# Designing a minibinder for a DUF3253 domain-containing protein from Alphaproteobacteria

Target sequence: MGLSDIARRLFLGSLQPSTETFQRQILNYLHGNGETDAAMLYARIGIDPDEKGQRYAIDQAAQILVNRGEITARRDGRRVDPINAEGRYRLKLRTE

Starting binder: DAEELEEVLEEGGEQLVRQAEDNINLVRAVRDRRRRGDPSEEEEEEIEAQFRAIRNELRNLERRLAIFRIFVRIAREMRRRERERRRRR

Predicted complex (target, then binder):
Amino acid sequence: MGLSDIARRLFLGSLQPSTETFQRQILNYLHGNGETDAAMLYARIGIDPDEKGQRYAIDQAAQILVNRGEITARRDGRRVDPINAEGRYRLKLRTE
Amino acid sequence: DAEELEEVLEEGGEQLVRQAEDNINLVRAVRDRRRRGDPSEEEEEEIEAQFRAIRNELRNLERRLAIFRIFVRIAREMRRRERERRRRR
């Protein structure tokens, strides 16, 4: 295993933060399934809602995607921020 | 090969910048939550938990940066030795 392979495994693998992994998982799921209830999406990815570390990480990942304009988060037809949302909300890939 | 390592480091460096930008924006969003309201004790606990999560991300960023610096030094040394060999031909 060469130096470039070692570096790649570290940066693109073992040191990749959870928020980057979750961003990819959220986008892949929405691409394949369309607009989805956030709790249902997170359960499908394997997030335990009672594990606070995972809950905060997935909420942060969703917020990053909203900040970038890649998805929208809505509750009762109104835009919400995943990190501040109380109650249920739905995620959707942003239409062009 | 120095070129291969440099390509990985370019990719890694872009990820580090992105991670920093994302975390700055998260801090702003959490800070704005506290400023806009008169939070209850429970809301204060949630805000503090969110900051702890961001701090964990920043610790991860610090680890990635430390390792990044090591590989940058290695790549620079590999290029220096390559240039030296070319001059001796």
């Amino acid at each position: 295993m060469g130096l470039s392979d070692i570096a790649r495994r570290l940066f693109l693998g073992s040191l990749q933060p959870s928020t980057e992994t979750f961003q990819r998982q959220i986008l892949n799921y929405l691409h394949g399934n369309g607009e989805t209830d956030a709790a249902m999406l997170y359960a499908r990815i394997g997030i335990d809602p009672d594990e606070k570390g995972q809950r905060y990480a997935i909420d942060q990942a969703a917020q990053i995607l909203v900040n970038r304009g890649e998805i929208t988060a809505r509750r009762d037809g109104r835009r919400v921020d995943p990190i501040n949302a109380e109650g249920r909300y739905r995620l959707k890939l942003r239409t062009e | 090969d120095a070129e291969e390592l440099e390509e990985v480091l370019e990719e890694g460096g872009e990820q580090l910048v992105r991670q920093a930008e994302d975390n700055i924006n998260l801090v702003r969003a959490v800070r704005d939550r506290r400023r806009r309201g008169d939070p209850s004790e429970e809301e204060e606990e949630e805000i503090e938990a969110q900051f702890r999560a961001i701090r964990n991300e920043l610790r991860n960023l610090e680890r990635r940066l430390a390792i990044f610096r090591i590989f940058v030094r290695i790549a620079r040394e590999m290029r220096r030795r390559e240039r030296e060999r070319r001059r001796r031909r």

All structures and binding effects described here are computed predictions, and none has been measured.

## 1. E46W

In the binder's second helix, E46 forms a salt bridge with target R55 and a hydrogen bond to target Y56. What happens if tryptophan takes its place?

E46W is predicted to be deleterious, and the starting design remains the parent, the best design so far. The variant cannot be placed on the target with confidence. A bulky, uncharged ring cannot replace the salt bridge, which may be the reason.

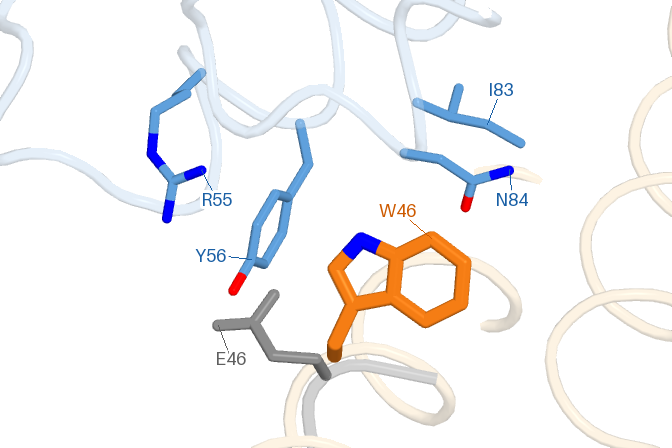
E46W beside target R55, Y56, I83 and N84, with the old side chain gray, the new one orange and target residues blue. The close-ups each come from a single predicted structure, whose polar contacts are dashed; only those that persist from model to model count as bonds in the text.

## 2. E4Q

Near the start of the first helix, binder E4 rests against target S4 and hydrogen-bonds to it. Does its charge matter?

The substitution E4Q is predicted to be neutral and is not kept. Glutamine only grazes S4, suggesting that neither the charge nor this contact contributes much.

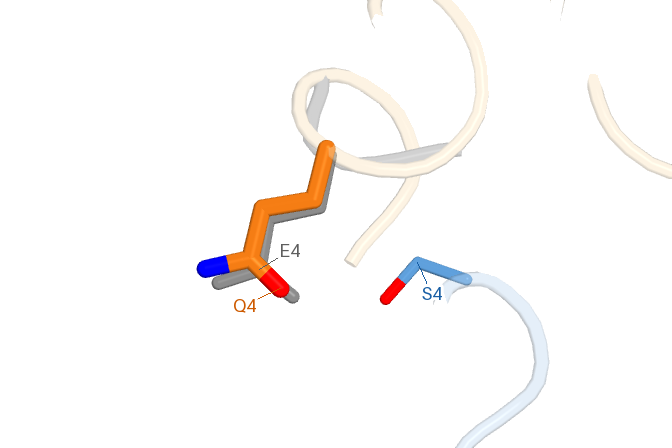
E4Q beside target S4.

## 3. Q50K

Binder Q50, in the second helix, lies against target Y56 and hydrogen-bonds to the backbone of target I83. How does lysine compare?

Q50K is a better predicted binder and becomes the parent. Lysine preserves both interactions, and the first helix gains contacts: binder N25 meets target N67, V30 meets target I83, and the backbone of A29 hydrogen-bonds to target N84. A charged amine may be a stronger partner for the I83 backbone carbonyl, helping both helices settle there.

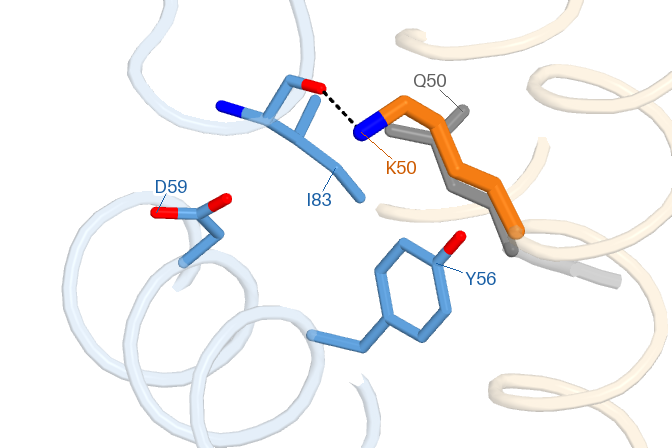
Q50K with target Y56, D59 and I83.

## 4. I67V

Further along the second helix, binder I67 only brushes target L10, F11 and L15. What does trimming it to valine do?

The predicted effect is neutral, so isoleucine stays. Valine sits against target L15, and either branched side chain seems adequate at the edge of this hydrophobic patch.

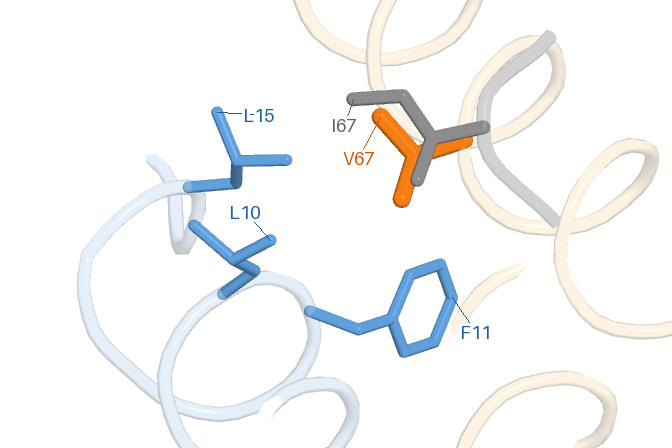
I67V near target L10, F11 and L15.

## 5. R18E, A49N and K50F

Binder R18, in the first helix, lies against the like-charged target R68. Binder A49 touches target Y56, as does K50, which also bonds to the target's I83 backbone. How do R18E, A49N and K50F fare together?

This variant is a poorer predicted binder, and all three are dropped. Locally it looks attractive: E18 makes a salt bridge with target R68, N49 hydrogen-bonds to Y56, and F50 lies against Y56, D59, Q60 and I83, with a backbone hydrogen bond to Q60. But position 50 loses its bond to I83, and binder A29 and V30 lose their contacts with target N84 and I83. Those losses may outweigh the gains, though no single substitution can be blamed.

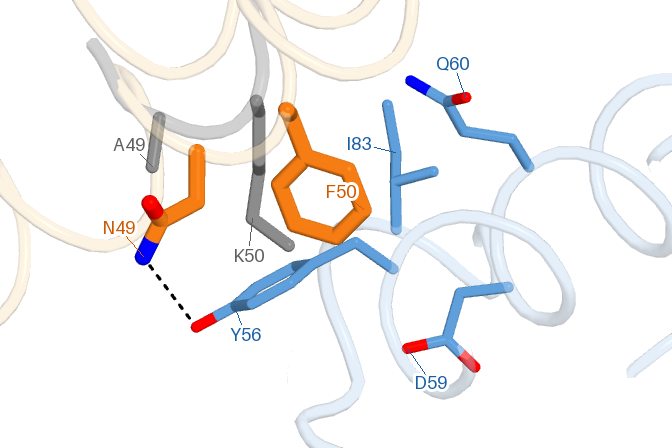
K50F and A49N among target Y56, D59, Q60 and I83.

## 6. A49P

Binder A49 presents its methyl group to target Y56. What follows from putting proline at this point in the helix?

A49P is predicted to be neutral and is not adopted. Proline still touches Y56, while binder E4 and E43 pick up contacts with target S4 and E86. Proline often disrupts helices, but its compact ring is apparently tolerated here.

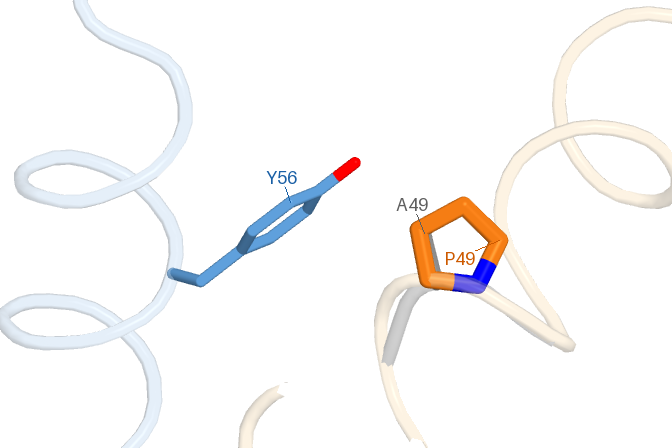
A49P beside target Y56.

## 7. L26K, A29Q and F71M

In the first helix, binder L26 nestles against target Q60, Q63 and I64, while A29 touches Q63 and bonds through its backbone to target N84. In the second, F71 covers target A7 and L10. What is the combined effect of L26K, A29Q and F71M?

The combination is predicted to be strongly deleterious and is discarded. No reliable bound arrangement emerges. Burying a lysine charge where leucine met I64 is a plausible cost, but its effect cannot be separated from the other two substitutions.

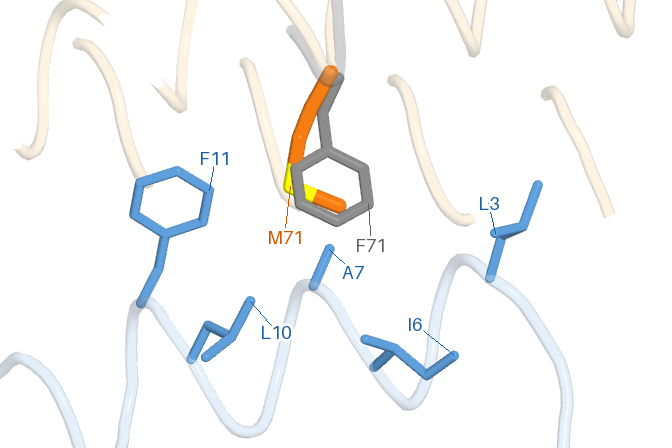
F71M, laid onto the parent's pose, with target L3, I6, A7, L10 and F11.

## 8. D22G

Binder D22, in the first helix, touches target I64 and forms a salt bridge with target R68. What if the side chain is removed?

D22G is a much poorer predicted binder, so aspartate stays. Glycine hardly reaches either partner. Binder E4, L5 and L9 gain contacts with target S4 and F11, but N60 and R64 lose theirs with target L15, and R64 its salt bridge with target E20. The missing charge pair and glycine's tendency to loosen helices probably both contribute.

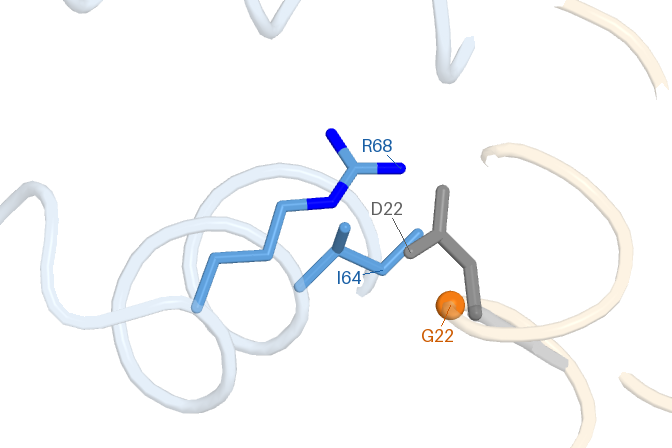
D22G opposite target I64 and R68.

## 9. F71I

The ring of binder F71 lies on target A7 and L10. How does isoleucine compare with an aromatic side chain?

F71I is predicted to be neutral, and the parent keeps phenylalanine. Isoleucine holds on to A7 alone, while binder L5 and I74 reach target L3 and binder L16 reaches target F11. Neighboring hydrophobic residues seem to compensate for the smaller side chain.

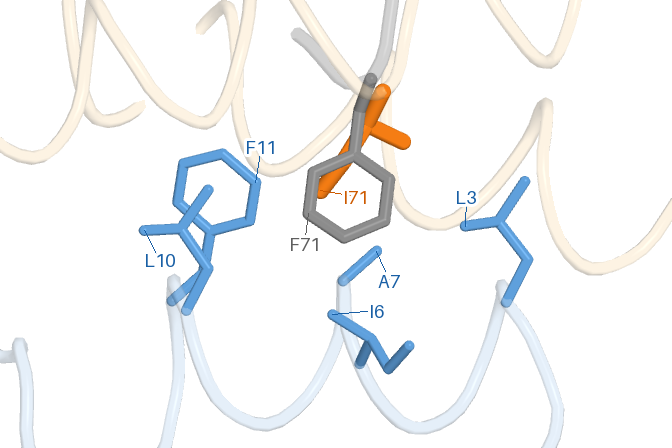
F71I facing target L3, I6, A7, L10 and F11.

## 10. A29V

Binder A29 touches target Q63, and its backbone hydrogen-bonds to target N84. What does the extra bulk of valine do?

A29V is predicted to be beneficial and joins Q50K in the new parent. Valine retains both interactions and also reaches target D81 and I83. It likely fills space that alanine leaves empty, adding nonpolar contact beside I83.

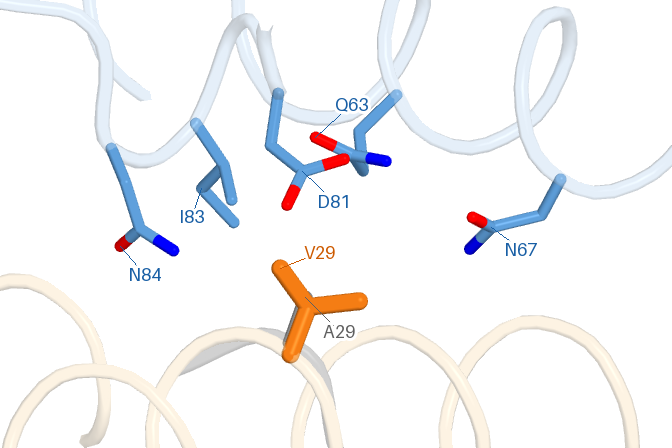
A29V among target Q63, N67, D81, I83 and N84.

## 11. L16V

Binder L16, in the first helix, has no consistent contact with the target in this parent. Does shortening it to valine register?

The prediction is neutral, and L16V is set aside. Valine makes no lasting contact either, which probably explains the indifference, although binder R64 gains a hydrogen bond to the backbone of target L15.

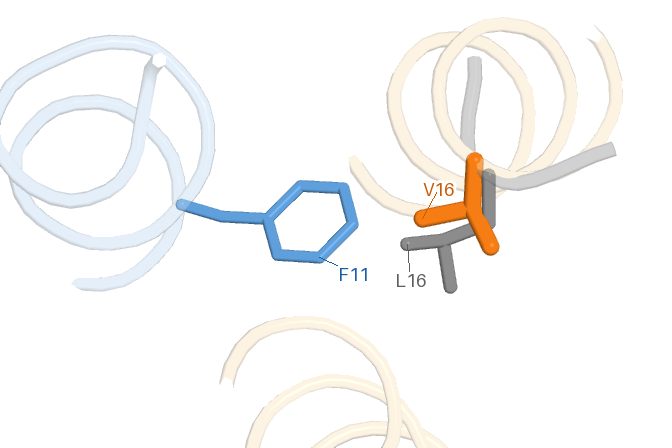
L16V near target F11.

## 12. R64K

In the second helix, binder R64 lies against target L15 and forms a salt bridge with target E20. How does another positive residue, lysine, perform?

R64K is neither a better nor a poorer predicted binder, so arginine remains. Lysine instead hydrogen-bonds to the backbone of target L10 and L15. Elsewhere, binder E4 replaces E11 as the partner of target R8, and binder Q19 gains a bond to target Q16 while N60 loses one to L15. These exchanges appear to balance.

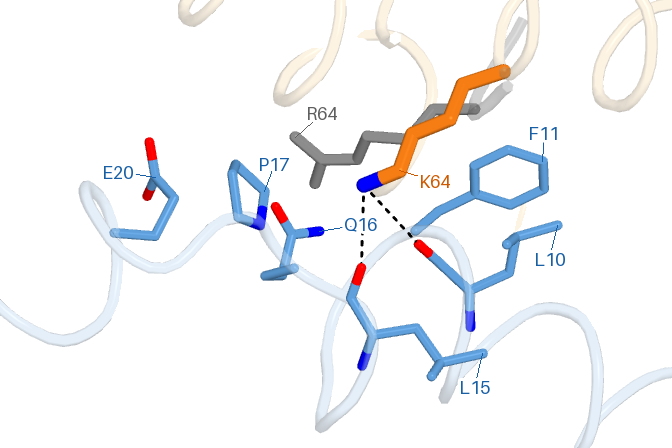
R64K with target L10, F11, L15, Q16, P17 and E20.

## 13. K50M

Binder K50 hydrogen-bonds to the backbone of target I83. What happens with methionine, which is similar in length but nonpolar?

K50M is predicted to be highly deleterious and is rejected. Methionine only skims target Q60 and I83. Binder R33 now bonds to the I83 backbone but gives up its salt bridge with target E86, while V30 loses target I83 and E46 its bond to target Y56. Position 50 appears to need a hydrogen-bond donor, which lysine and glutamine offer and methionine and phenylalanine lack.

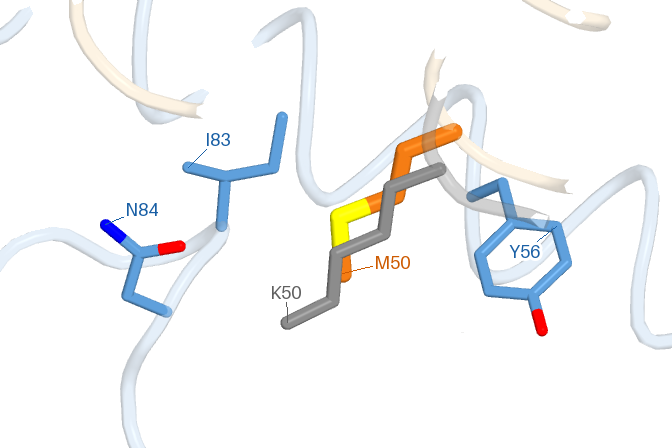
K50M beside target Y56, I83 and N84.

## 14. Q15R, E57Q and L61H

Binder Q15, in the first helix, makes glancing contact with target L12 and Q16. In the second helix, E57 touches target T19, and L61 has no regular partner on the target. What do Q15R, E57Q and L61H do together?

They give a better predicted binder, and all three enter the parent. R15 lies along target L12 and hydrogen-bonds to Q16, Q57 hydrogen-bonds to T19, and H61 stays out of steady contact. Binder Q19 gains bonds to target Q16 and E20, although R64 loses its salt bridge with E20 and N60 its bond to target L15. A better polar fit around the target's Q16 loop may be responsible, but the credit cannot be divided among the substitutions.

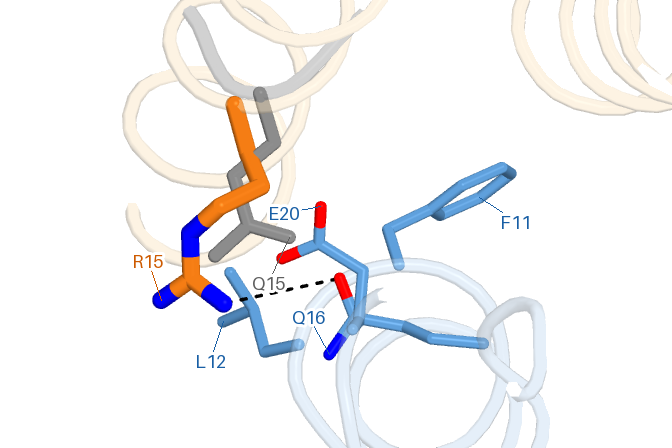
Q15R with target F11, L12, Q16 and E20.

## 15. F68H

Binder F68, in the second helix, rests on target F11. What is the effect of exchanging its ring for histidine's?

F68H is predicted to be deleterious, so phenylalanine is retained. Histidine scarcely meets F11, and binder F71 loses contact with target L3. The smaller, more polar ring probably covers this hydrophobic surface less well.

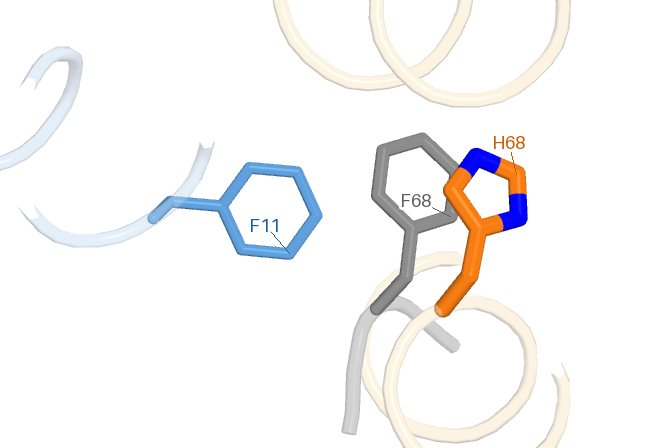
F68H beside target F11.

## 16. Q19E, N23L and I54L

In the first helix, binder Q19 hydrogen-bonds to target Q16 and E20, while N23 has no persistent target contact. Binder I54, in the second, lightly touches target Q60 and I83. How does a variant with Q19E, N23L and I54L compare?

It is a far poorer predicted binder, and the parent is unchanged. Its position on the target is too uncertain for contacts to explain the result. A new negative charge near target E20 is one suspect, though the other substitutions could alter how the helices pack.

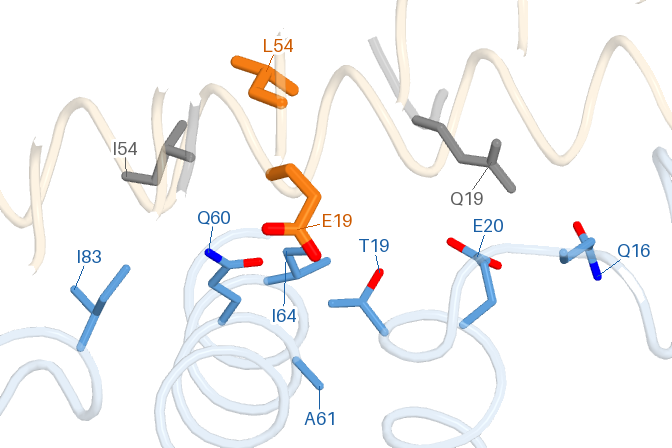
Q19E and I54L, laid onto the parent's pose, with target Q16, T19, E20, Q60, A61, I64 and I83.

## 17. Q19E

What does Q19E do alone, replacing the binder amide that bonds to target Q16 and E20 with a carboxylate?

It is predicted to be deleterious, though less so than the triple substitution, and is not kept. Both hydrogen bonds disappear, and E19 sits near target E20, which probably repels it. The milder loss suggests that N23L, I54L or both add to the damage in the previous variant.

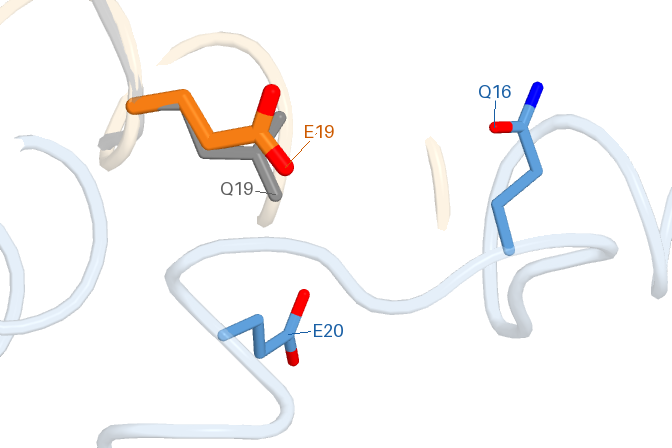
Q19E facing target Q16 and E20.

## 18. Q57F

Binder Q57 hydrogen-bonds to target T19. How does a large hydrophobic ring fare there?

Q57F is a poorer predicted binder, and glutamine stays. Phenylalanine rests on target P17 instead of bonding to T19, while binder V29 and R33 lose their bonds to target N84 and E86. The site seems to prefer a polar partner for T19, as both glutamate and glutamine can be.

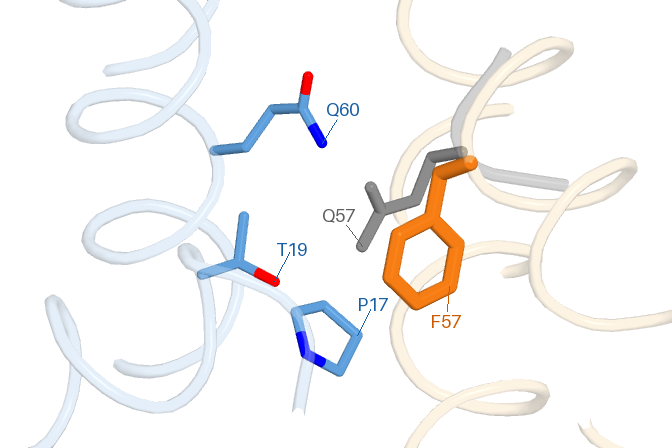
Q57F near target P17, T19 and Q60.

## What this target wants from a binder

The best design carries Q15R, A29V, Q50K, E57Q and L61H. It is a far better predicted binder than the starting design, and its interface is modelled with confidence.

Final binder: DAEELEEVLEEGGERLVRQAEDNINLVRVVRDRRRRGDPSEEEEEEIEAKFRAIRNQLRNHERRLAIFRIFVRIAREMRRRERERRRRR

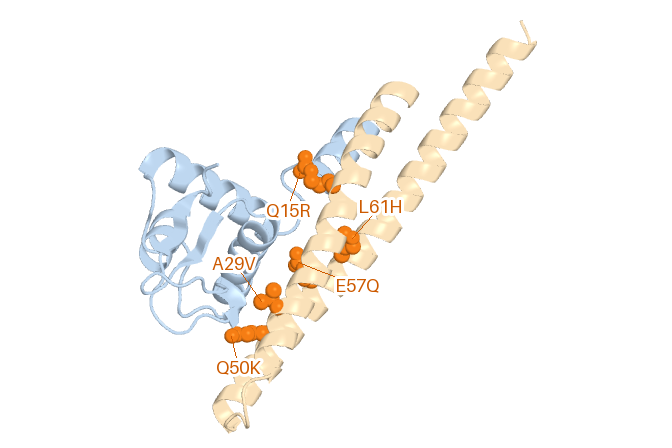
The final complex, with the target pale blue, the binder pale orange and side chains that differ from the start as orange spheres.

Around target I83, the predictions favor a hydrogen-bond donor at binder position 50, with lysine the best of those tried, and valine over alanine at 29. They favor acidic residues at binder 22 and 46, opposite target R68 and R55. Near target Q16, T19 and E20, they favor glutamine at binder 19 and a polar side chain at 57, with R15 supported only as part of a combination.

On the hydrophobic patch around target F11, the predictions favor phenylalanine at binder 68, while 67 and 71 accept smaller nonpolar residues. Binder L26 against target I64 is prudent to keep, though it is never varied alone. Binder positions 4, 16, 49 and 64 each tolerate a substitution without predicted gain.

The predictions argue against glycine at binder 22, a negative charge at 19, histidine at 68, and large nonpolar residues in place of the polar ones at 46, 50 and 57.